Substitutions in an antibody Fv against bacterial glutaredoxin

The target is a bacterial glutaredoxin: MAQIVLYTKSYCPYSKNCKIFLEEKNVDYSEKIVEDDPTLEKEMETKSGGRTDTPQVFINDHHIGTFDDLKALDSQGELDKMLDL

The starting Fv, with VH and VL each numbered sequentially: VH: QVQLVQSGAEVKKPGSSVKVSCKASGGSFSSDAFSWVRQAPGQGLEWMGGIIPIFDLANYAQKFQGRVTITADESTSTAYMELSSLRSEDTAVYYCARQEPGNLANALDVWGQGTTVTVSS VL: QSVLTQPPSVSEAPRQRVTISCSGSSSKIANYGINWYQQLPGKAPKLLIYYNDERPSGVSDRFSGSKSGTSASLAISGLQSEDEADYYCAAEGNSLIAKVFGGGTQLTVL

Backbone model:
């Protein structure tokens, strides 16, 4: 099973839509809510090579990018195999 | 510790292809990412492309799209880069390098020794 | 595609301090971490600094990095002859696992 971690903010519409997208694919994910949490904000920045926008998506510890990057992989036909679907 | 050992030097004619290997040891091959970076004589470093073996996903710099193929053999922990339609401008040292996901800000922390490819008529 | 600009060369006397700059488009430098690589003559590159100012294990504290706005810097203090090398800054590229390198800076210790 692919390990999926999302860094999100509660009021971020892109974060919400990313979660809906993954749920529609019937995959489980862990969520780390970064707003008002400087430790998690730093963790997200470090692991993504400096990204501060949300959501940030990680699959098996690889930094994928934002929700737009996830959708691009899906449209290219690459995402299902990365998710073990 | 992770080590990357590359195949030996190659002399090629224009129009031919070269395939360089990069054998990894001491690490988790399938979950790492591997890049190919070249350096023409007296020039800087140029990223060519890379692969994430666990995803079977390769990405290429636009300049090399259509001429480069990067693959991985998980059974031998070896990454490959094949460059086709060689020209004299492809004379360079070709490095493989790896990144451990989510570590060291995805920096290329281990490099192979380099493979010199010379393209001459 | 982002371009990272470095001076082609810098020089400084032994035991002194030198800085090497790296600049690029404001969004790339401001929003992404910068890594630095050292390439000794005839050798493969070696990771020197990651994420602006972090040193991997085994790298001397004579090497330090910083980032401010649209510019990043590598500083080398207590210059030694073995520091003569080419130095490259790097950032993440526009696609998964892609990298962008600066043009490189040749350091001479006079």
């Amino acid at each position: 099973m692919a390990q999926i971690v999302l860094y999100t903010k509660s009021y971020c519409p892109y974060s919400k839509n990313c979660k809906i997208f993954l749920e529609e694919k019937n995959v489980d994910y862990s969520e780390k809510i970064v707003e008002d949490d400087p430790t998690l904000e730093k963790e997200m920045e470090t692991k993504s090579g400096g990204r501060t926008d949300t959501p940030q998506v990680f699959i098996n510890d690889h930094h994928i990018g934002t929700f737009d990057d996830l959708k691009a992989l899906d449209s290219q036909g690459e995402l299902d195999k990365m998710l073990d679907l | 510790q992770v080590q990357l050992v590359q195949s030996g030097a190659e002399v090629k004619k224009p129009g031919s292809s070269v395939k360089v290997s990069c054998k990894a040891s001491g690490g988790s091959f399938s979950s790492d990412a591997f890049s190919w970076v070249r350096q023409a004589p007296g020039q800087g470093l140029e990223w060519m492309g890379g692969i994430i073996p666990i995803f079977d996903l390769a990405n290429y710099a636009q300049k090399f799209q259509g001429r480069v193929t990067i693959t991985a053999d998980e059974s031998t922990s070896t990454a490959y880069m094949e460059l086709s339609s060689l020209r004299s401008e492809d004379t360079a040292v070709y490095y493989c390098a790896r990144q451990e996901p989510g570590n060291l800000a995805n920096a290329l922390d281990v490099w192979g020794q380099g493979t010199t490819v010379t393209v001459s008529s | 595609q982002s371009v990272l600009t470095q001076p082609p060369s810098v020089s400084e006397a032994p035991r002194q301090r030198v800085t090497i700059s790296c600049s690029g488009s404001s969004s790339k430098i401001a929003n992404y971490g910068i890594n630095w690589y050292q390439q000794l003559p005839g050798k493969a590159p070696k990771l020197l600094i990651y994420y602006n100012d972090e040193r991997p294990s085994g790298v001397s504290d004579r090497f330090s990095g910083s980032k401010s706005g649209t510019s990043a810097s590598l500083a080398i203090s207590g210059l030694q002859s073995e520091d003569e090398a080419d130095y490259y800054c790097a950032a993440e590229g526009n696609s998964l696992i892609a990298k962008v390198f600066g043009g490189g800076t040749q350091l001479t210790v006079l």

All structures and binding effects here are predicted by computation, not measured in experiments.

Problem. A mutant combines S to Y at VH position 31 with G to Y at VL position 33. The original residues hydrogen-bond through their backbones to target H62 and G49, respectively. What do the rings do?

Solution. Computed binding goes down. Both backbone bonds survive, VH Y31 rests on target N60, and VL Y33 covers target E45, T46, G49 and G50. However, hydrogen bonds to target E45, K47 and K81 disappear, suggesting that the bulk disturbs the fit elsewhere.

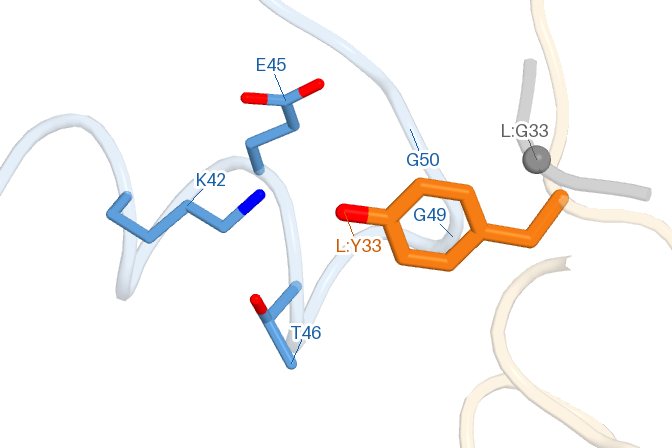
G to Y at VL position 33, old residue gray and new orange, with target K42, E45, T46, G49 and G50 in blue. Only one of the repeated predictions is pictured each time, with dashes for its possible hydrogen bonds; only those that persist from model to model count as bonds in the text.

Problem. The starting design receives S to K at VH position 31 and D to Y at VH position 32. The serine backbone bonds to target H62, which the aspartate only grazes. How does binding respond?

Solution. The pair is expected to enhance affinity, and this mutant becomes the current lead. Contacts stay the same. Added positive charge may suit this acidic target, but neither substitution can be credited alone.

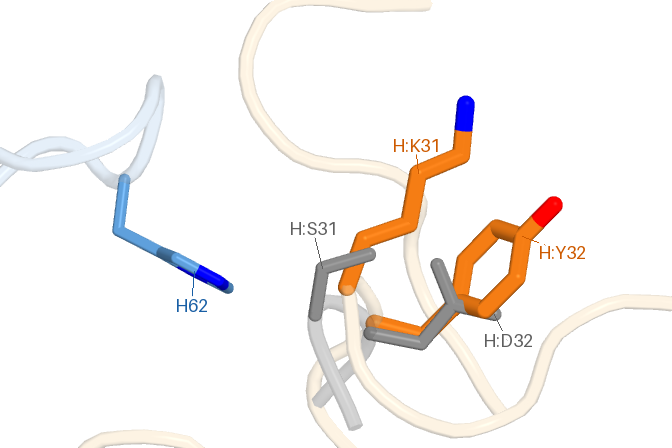
S to K at VH position 31 and D to Y at VH position 32, beside target H62.

Problem. VL N31 lies loosely against target G50 and R51, while VL G33 bonds to the backbone of target G49. What follows from N to D at position 31 and G to D at position 33?

Solution. Computed binding drops sharply. The aspartates add hydrogen bonds to the target backbone at R51 and G50, but VL Y51 loses target E45. Repulsion from that glutamate may outweigh the new bonds.

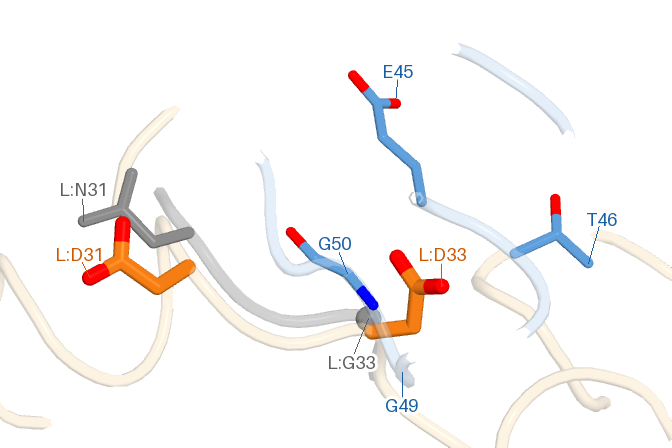
N to D at VL position 31 and G to D at VL position 33, with target E45, T46, G49 and G50.

Problem. In VH, I54 brushes target N60 and H62, and P101 sits against target D61 and H62. What about I to M at position 54 with P to V at position 101?

Solution. This is expected to reduce affinity greatly. Methionine settles on target N60 and valine keeps proline's partners, yet the backbone bonds from VH K31 and D56 to the target vanish. Proline's rigidity or isoleucine's branched shape may help position the loops.

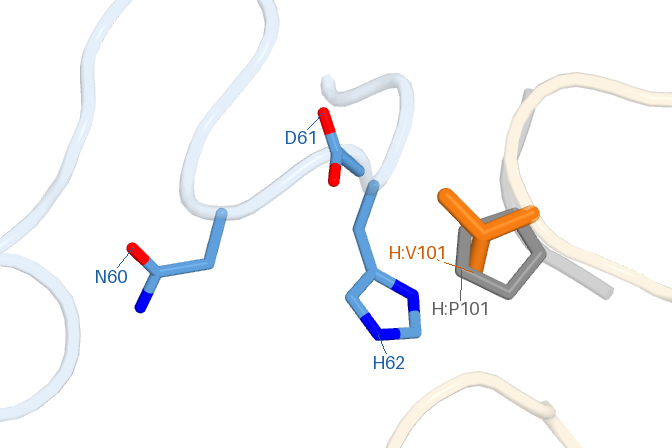
P to V at VH position 101, with target N60, D61 and H62.

Problem. Consider K to Y at VH position 31, whose backbone bonds to target H62, with P to N at VH position 101, which contacts target D61 and H62. Which way does binding move?

Solution. Computed binding falls. Asparagine hydrogen-bonds to target H62 but leaves D61, and VH positions 31 and 56 lose their backbone bonds. A looser loop without proline is again plausible, though not isolated.

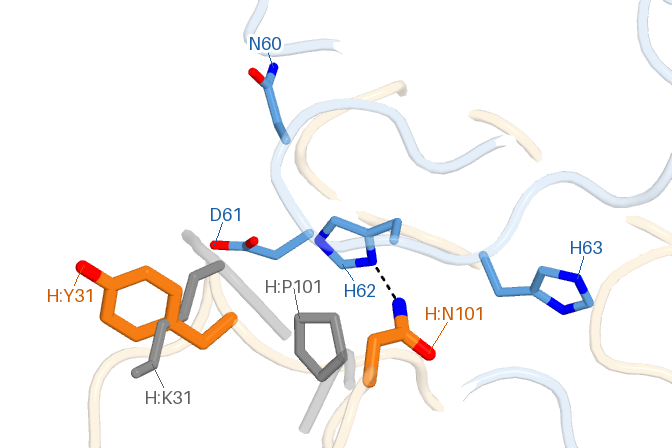
K to Y at VH position 31 and P to N at VH position 101, with target N60 through H63.

Problem. VL N31 skims target G50 and R51, and VL L96 leans on target I64. How does the current lead take N to K at position 31 and L to I at position 96?

Solution. Computed binding goes up, and both substitutions are carried forward. Isoleucine keeps target I64, lysine hardly reaches target G50, and VL Y51 gains contact with target G49. Either charge or a subtly better fit could be responsible.

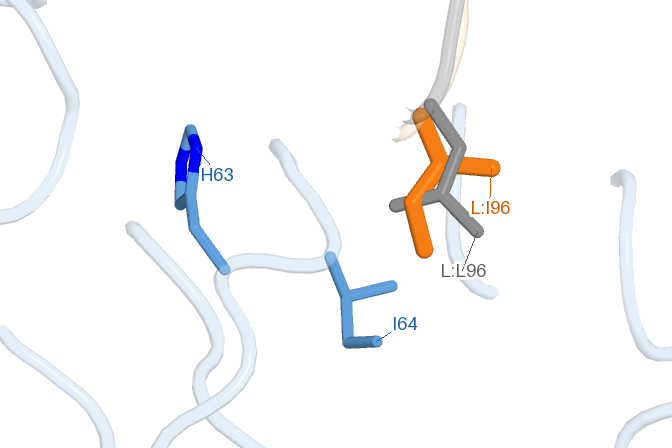
L to I at VL position 96, with target H63 and I64.

Problem. VH A33 makes only glancing contact with target H62. What does A to N at position 33 do?

Solution. It is expected to reduce affinity severely. No reliable bound arrangement emerges, so contacts cannot explain the result. The site may lack room for a larger, polar group.

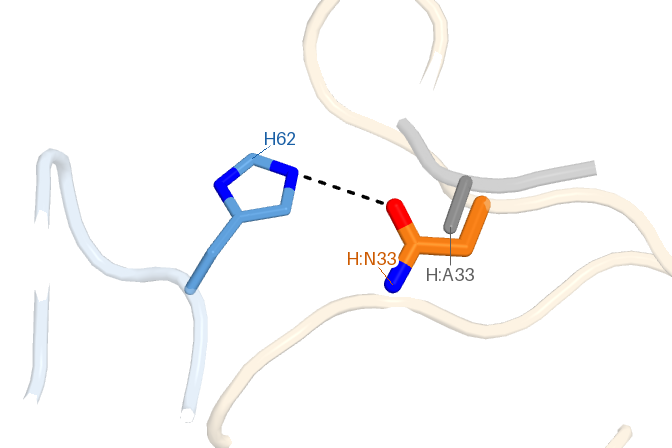
A to N at VH position 33, near target H62.

Problem. VH Y32 likewise scarcely meets target H62. What is the effect of Y to I at position 32?

Solution. Computed binding goes down steeply. Isoleucine is just as peripheral, and VL Y51 loses target G49. The ring may support the binder's own loop structure, since its target contacts explain little.

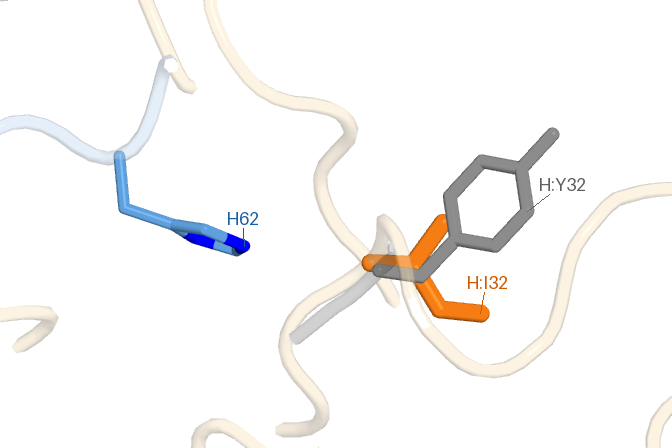
Y to I at VH position 32, near target H62.

Problem. VH L57 nestles against target L73, E78 and M82. How does L to M at position 57 compare?

Solution. The mutant is expected to reduce affinity. Methionine only grazes target M82, and hydrogen bonds to target K47 and K81 go, although VL E92 gains a salt bridge to target R51. Branched leucine probably fills this helical patch better.

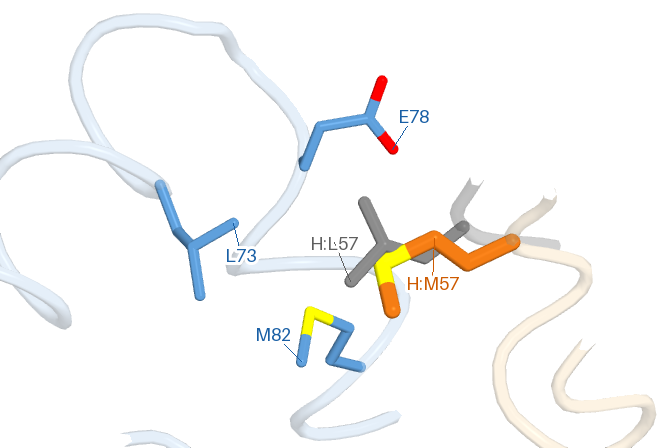
L to M at VH position 57, with target L73, E78 and M82.

Problem. VL G93 lightly touches target R51, and VL I96 rests on target I64. What happens with G to P at position 93 and I to N at position 96?

Solution. Computed binding falls a long way. Proline remains marginal, asparagine shifts to target H63, and VL Y51 releases target G49. Lost hydrophobic contact, a constrained backbone or both may be the cause.

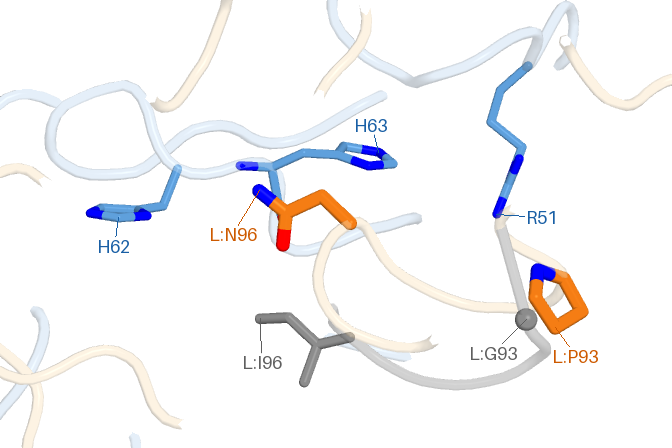
G to P at VL position 93 and I to N at VL position 96, with target R51, H62 and H63 and the old binder overlaid on the new pose.

Problem. Returning to VH A33, at the fringe of target H62, what does A to K at position 33 give?

Solution. Computed binding is far lower. Lysine lies against target H62 and the VL E92 salt bridge appears, but VH N106 loses its bond to target K47. As with asparagine, the position seems to need something small.

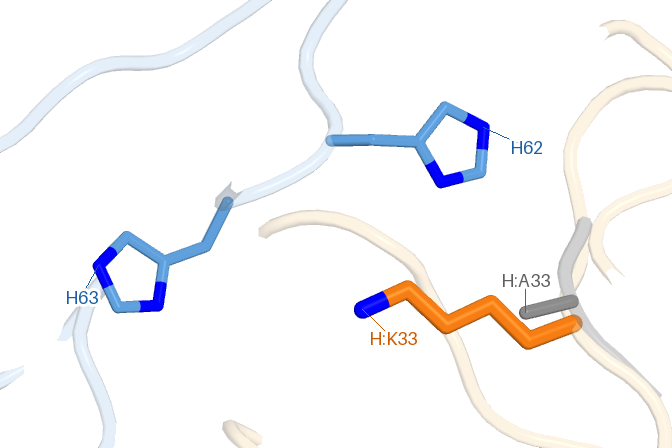
A to K at VH position 33, with target H62 and H63.

Problem. VH N106 hydrogen-bonds to the backbone of target K47. What comes of N to Q at position 106?

Solution. The substitution is expected to enhance affinity and joins the current lead. Glutamine keeps that bond, adds another to the backbone of target S48, and both hydrogen-bonds to and rests against target H63. Its extra methylene probably brings the amide within reach.

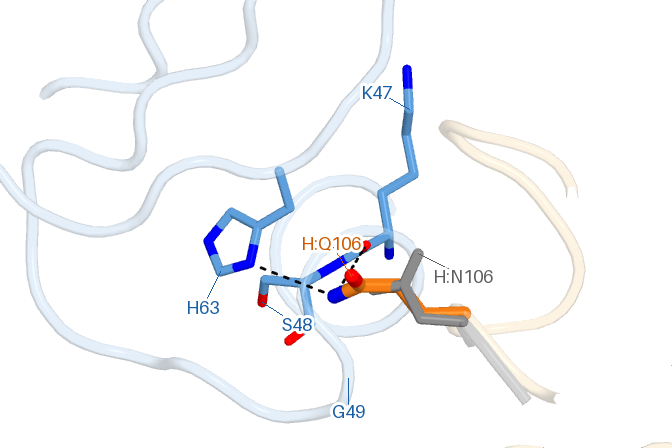
N to Q at VH position 106, with target K47, S48, G49 and H63.

Problem. VH F55 contacts target I59, N60, H62 and M82. How does F to G at position 55 fare?

Solution. Computed binding plunges, and the mutant cannot be placed on the target with confidence. Removing the ring presumably leaves a largely hydrophobic site unfilled.

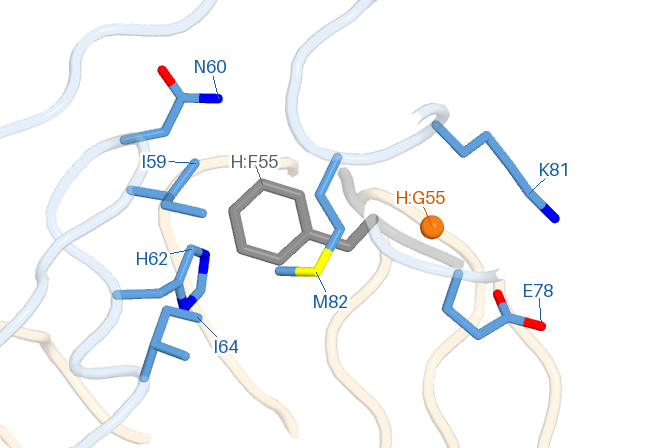
F to G at VH position 55, with target residues including I59, N60, H62 and M82.

Problem. VH I54 sits at the edge of target N60 and H62. What does I to K at position 54 do?

Solution. It is expected to reduce affinity markedly. Lysine only brushes target N60, and VH Q106 loses target S48 and H63, despite polar contacts gained by VL at target E45 and R51. These distant changes suggest a shift of the whole Fv.

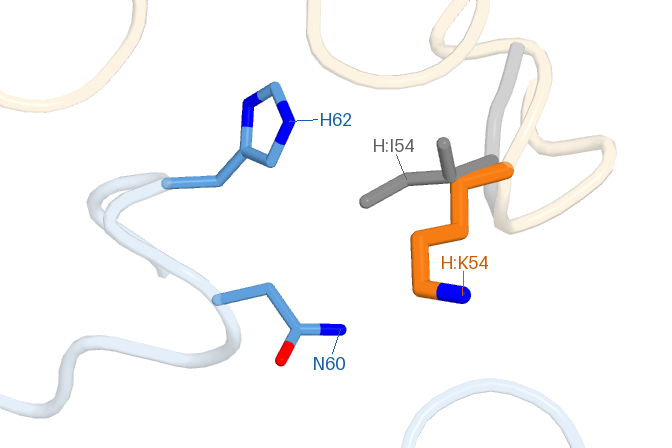
I to K at VH position 54, with target N60 and H62.

Problem. VL E92 has faint contact with target S48, G49 and R51. What results from E to S at position 92?

Solution. Computed binding goes down greatly. Serine finds no lasting partner, and VL Y32 loses a hydrogen bond to target R51. The glutamate's charge may help orient that arginine.

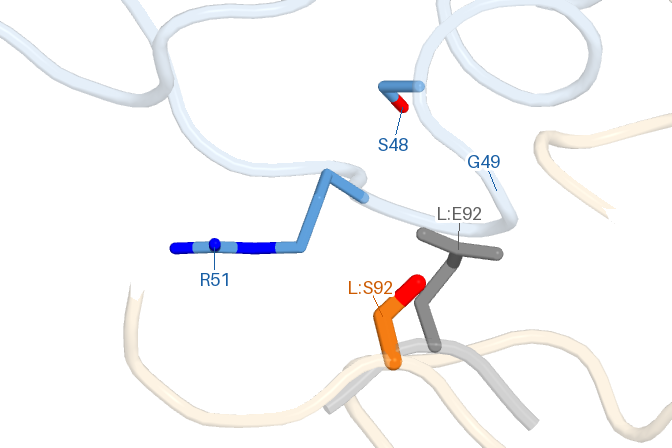
E to S at VL position 92, with target S48, G49 and R51.

Problem. VH I54 grazes target N60 and H62, while VL I96 now contacts target I64 and L73. What about I to M at VH position 54 with I to A at VL position 96?

Solution. The pair is expected to reduce affinity strongly. Methionine presses on target N60 and H62, but alanine hardly reaches target H63 and I64. VH F55 loses target N60, and hydrogen bonds to target K47 and R51 disappear. Methionine may crowd its neighbor, or alanine may leave a gap.

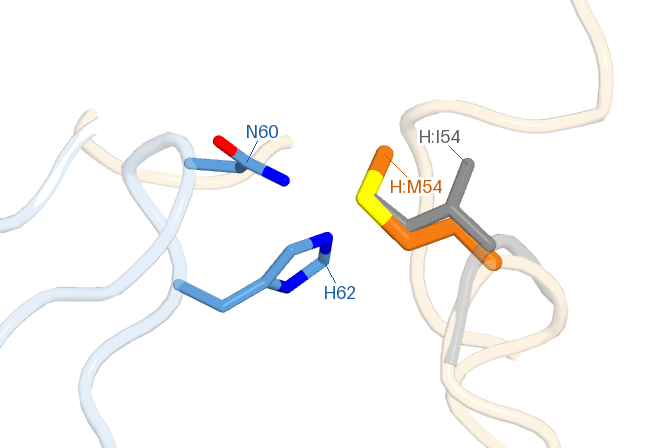
I to M at VH position 54, with target N60 and H62.

The best design carries VH K31, Y32 and Q106 with VL K31 and I96. It has a confidently modelled interface and far better predicted binding than the start: VH: QVQLVQSGAEVKKPGSSVKVSCKASGGSFSKYAFSWVRQAPGQGLEWMGGIIPIFDLANYAQKFQGRVTITADESTSTAYMELSSLRSEDTAVYYCARQEPGNLAQALDVWGQGTTVTVSS VL: QSVLTQPPSVSEAPRQRVTISCSGSSSKIAKYGINWYQQLPGKAPKLLIYYNDERPSGVSDRFSGSKSGTSASLAISGLQSEDEADYYCAAEGNSIIAKVFGGGTQLTVL

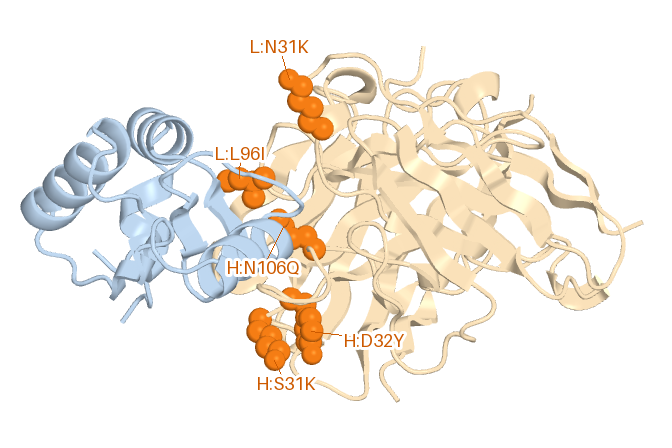
The final complex, with the target pale blue, the binder pale orange and side chains that differ from the start as orange spheres.

Against this target, the predictions favor an aromatic ring at VH 55 beside target I59, H62 and M82, with branched hydrophobic residues at VH 57 and VL 96 covering target M82, L73 and I64. VH I52 and P101 flank target H62, and a long amide at VH 106 reaches target K47, S48 and H63. VL Y32 and Y51 cover the target stretch from E45 to R51, while VH G102 and VL G33 pair backbone to backbone with target D61 and G49.

The predictions also favor keeping VH Y32, A33 and I54 and VL E92, although they hardly touch the target. Lysine at position 31 of each chain appears in favorable pairs, but lysine at VH 33 or 54 is disfavored. So are trimming the hydrophobic anchors and, on evidence from paired substitutions only, replacing VH P101 or VL G33. New contacts often fail to raise computed binding when existing hydrogen bonds are lost.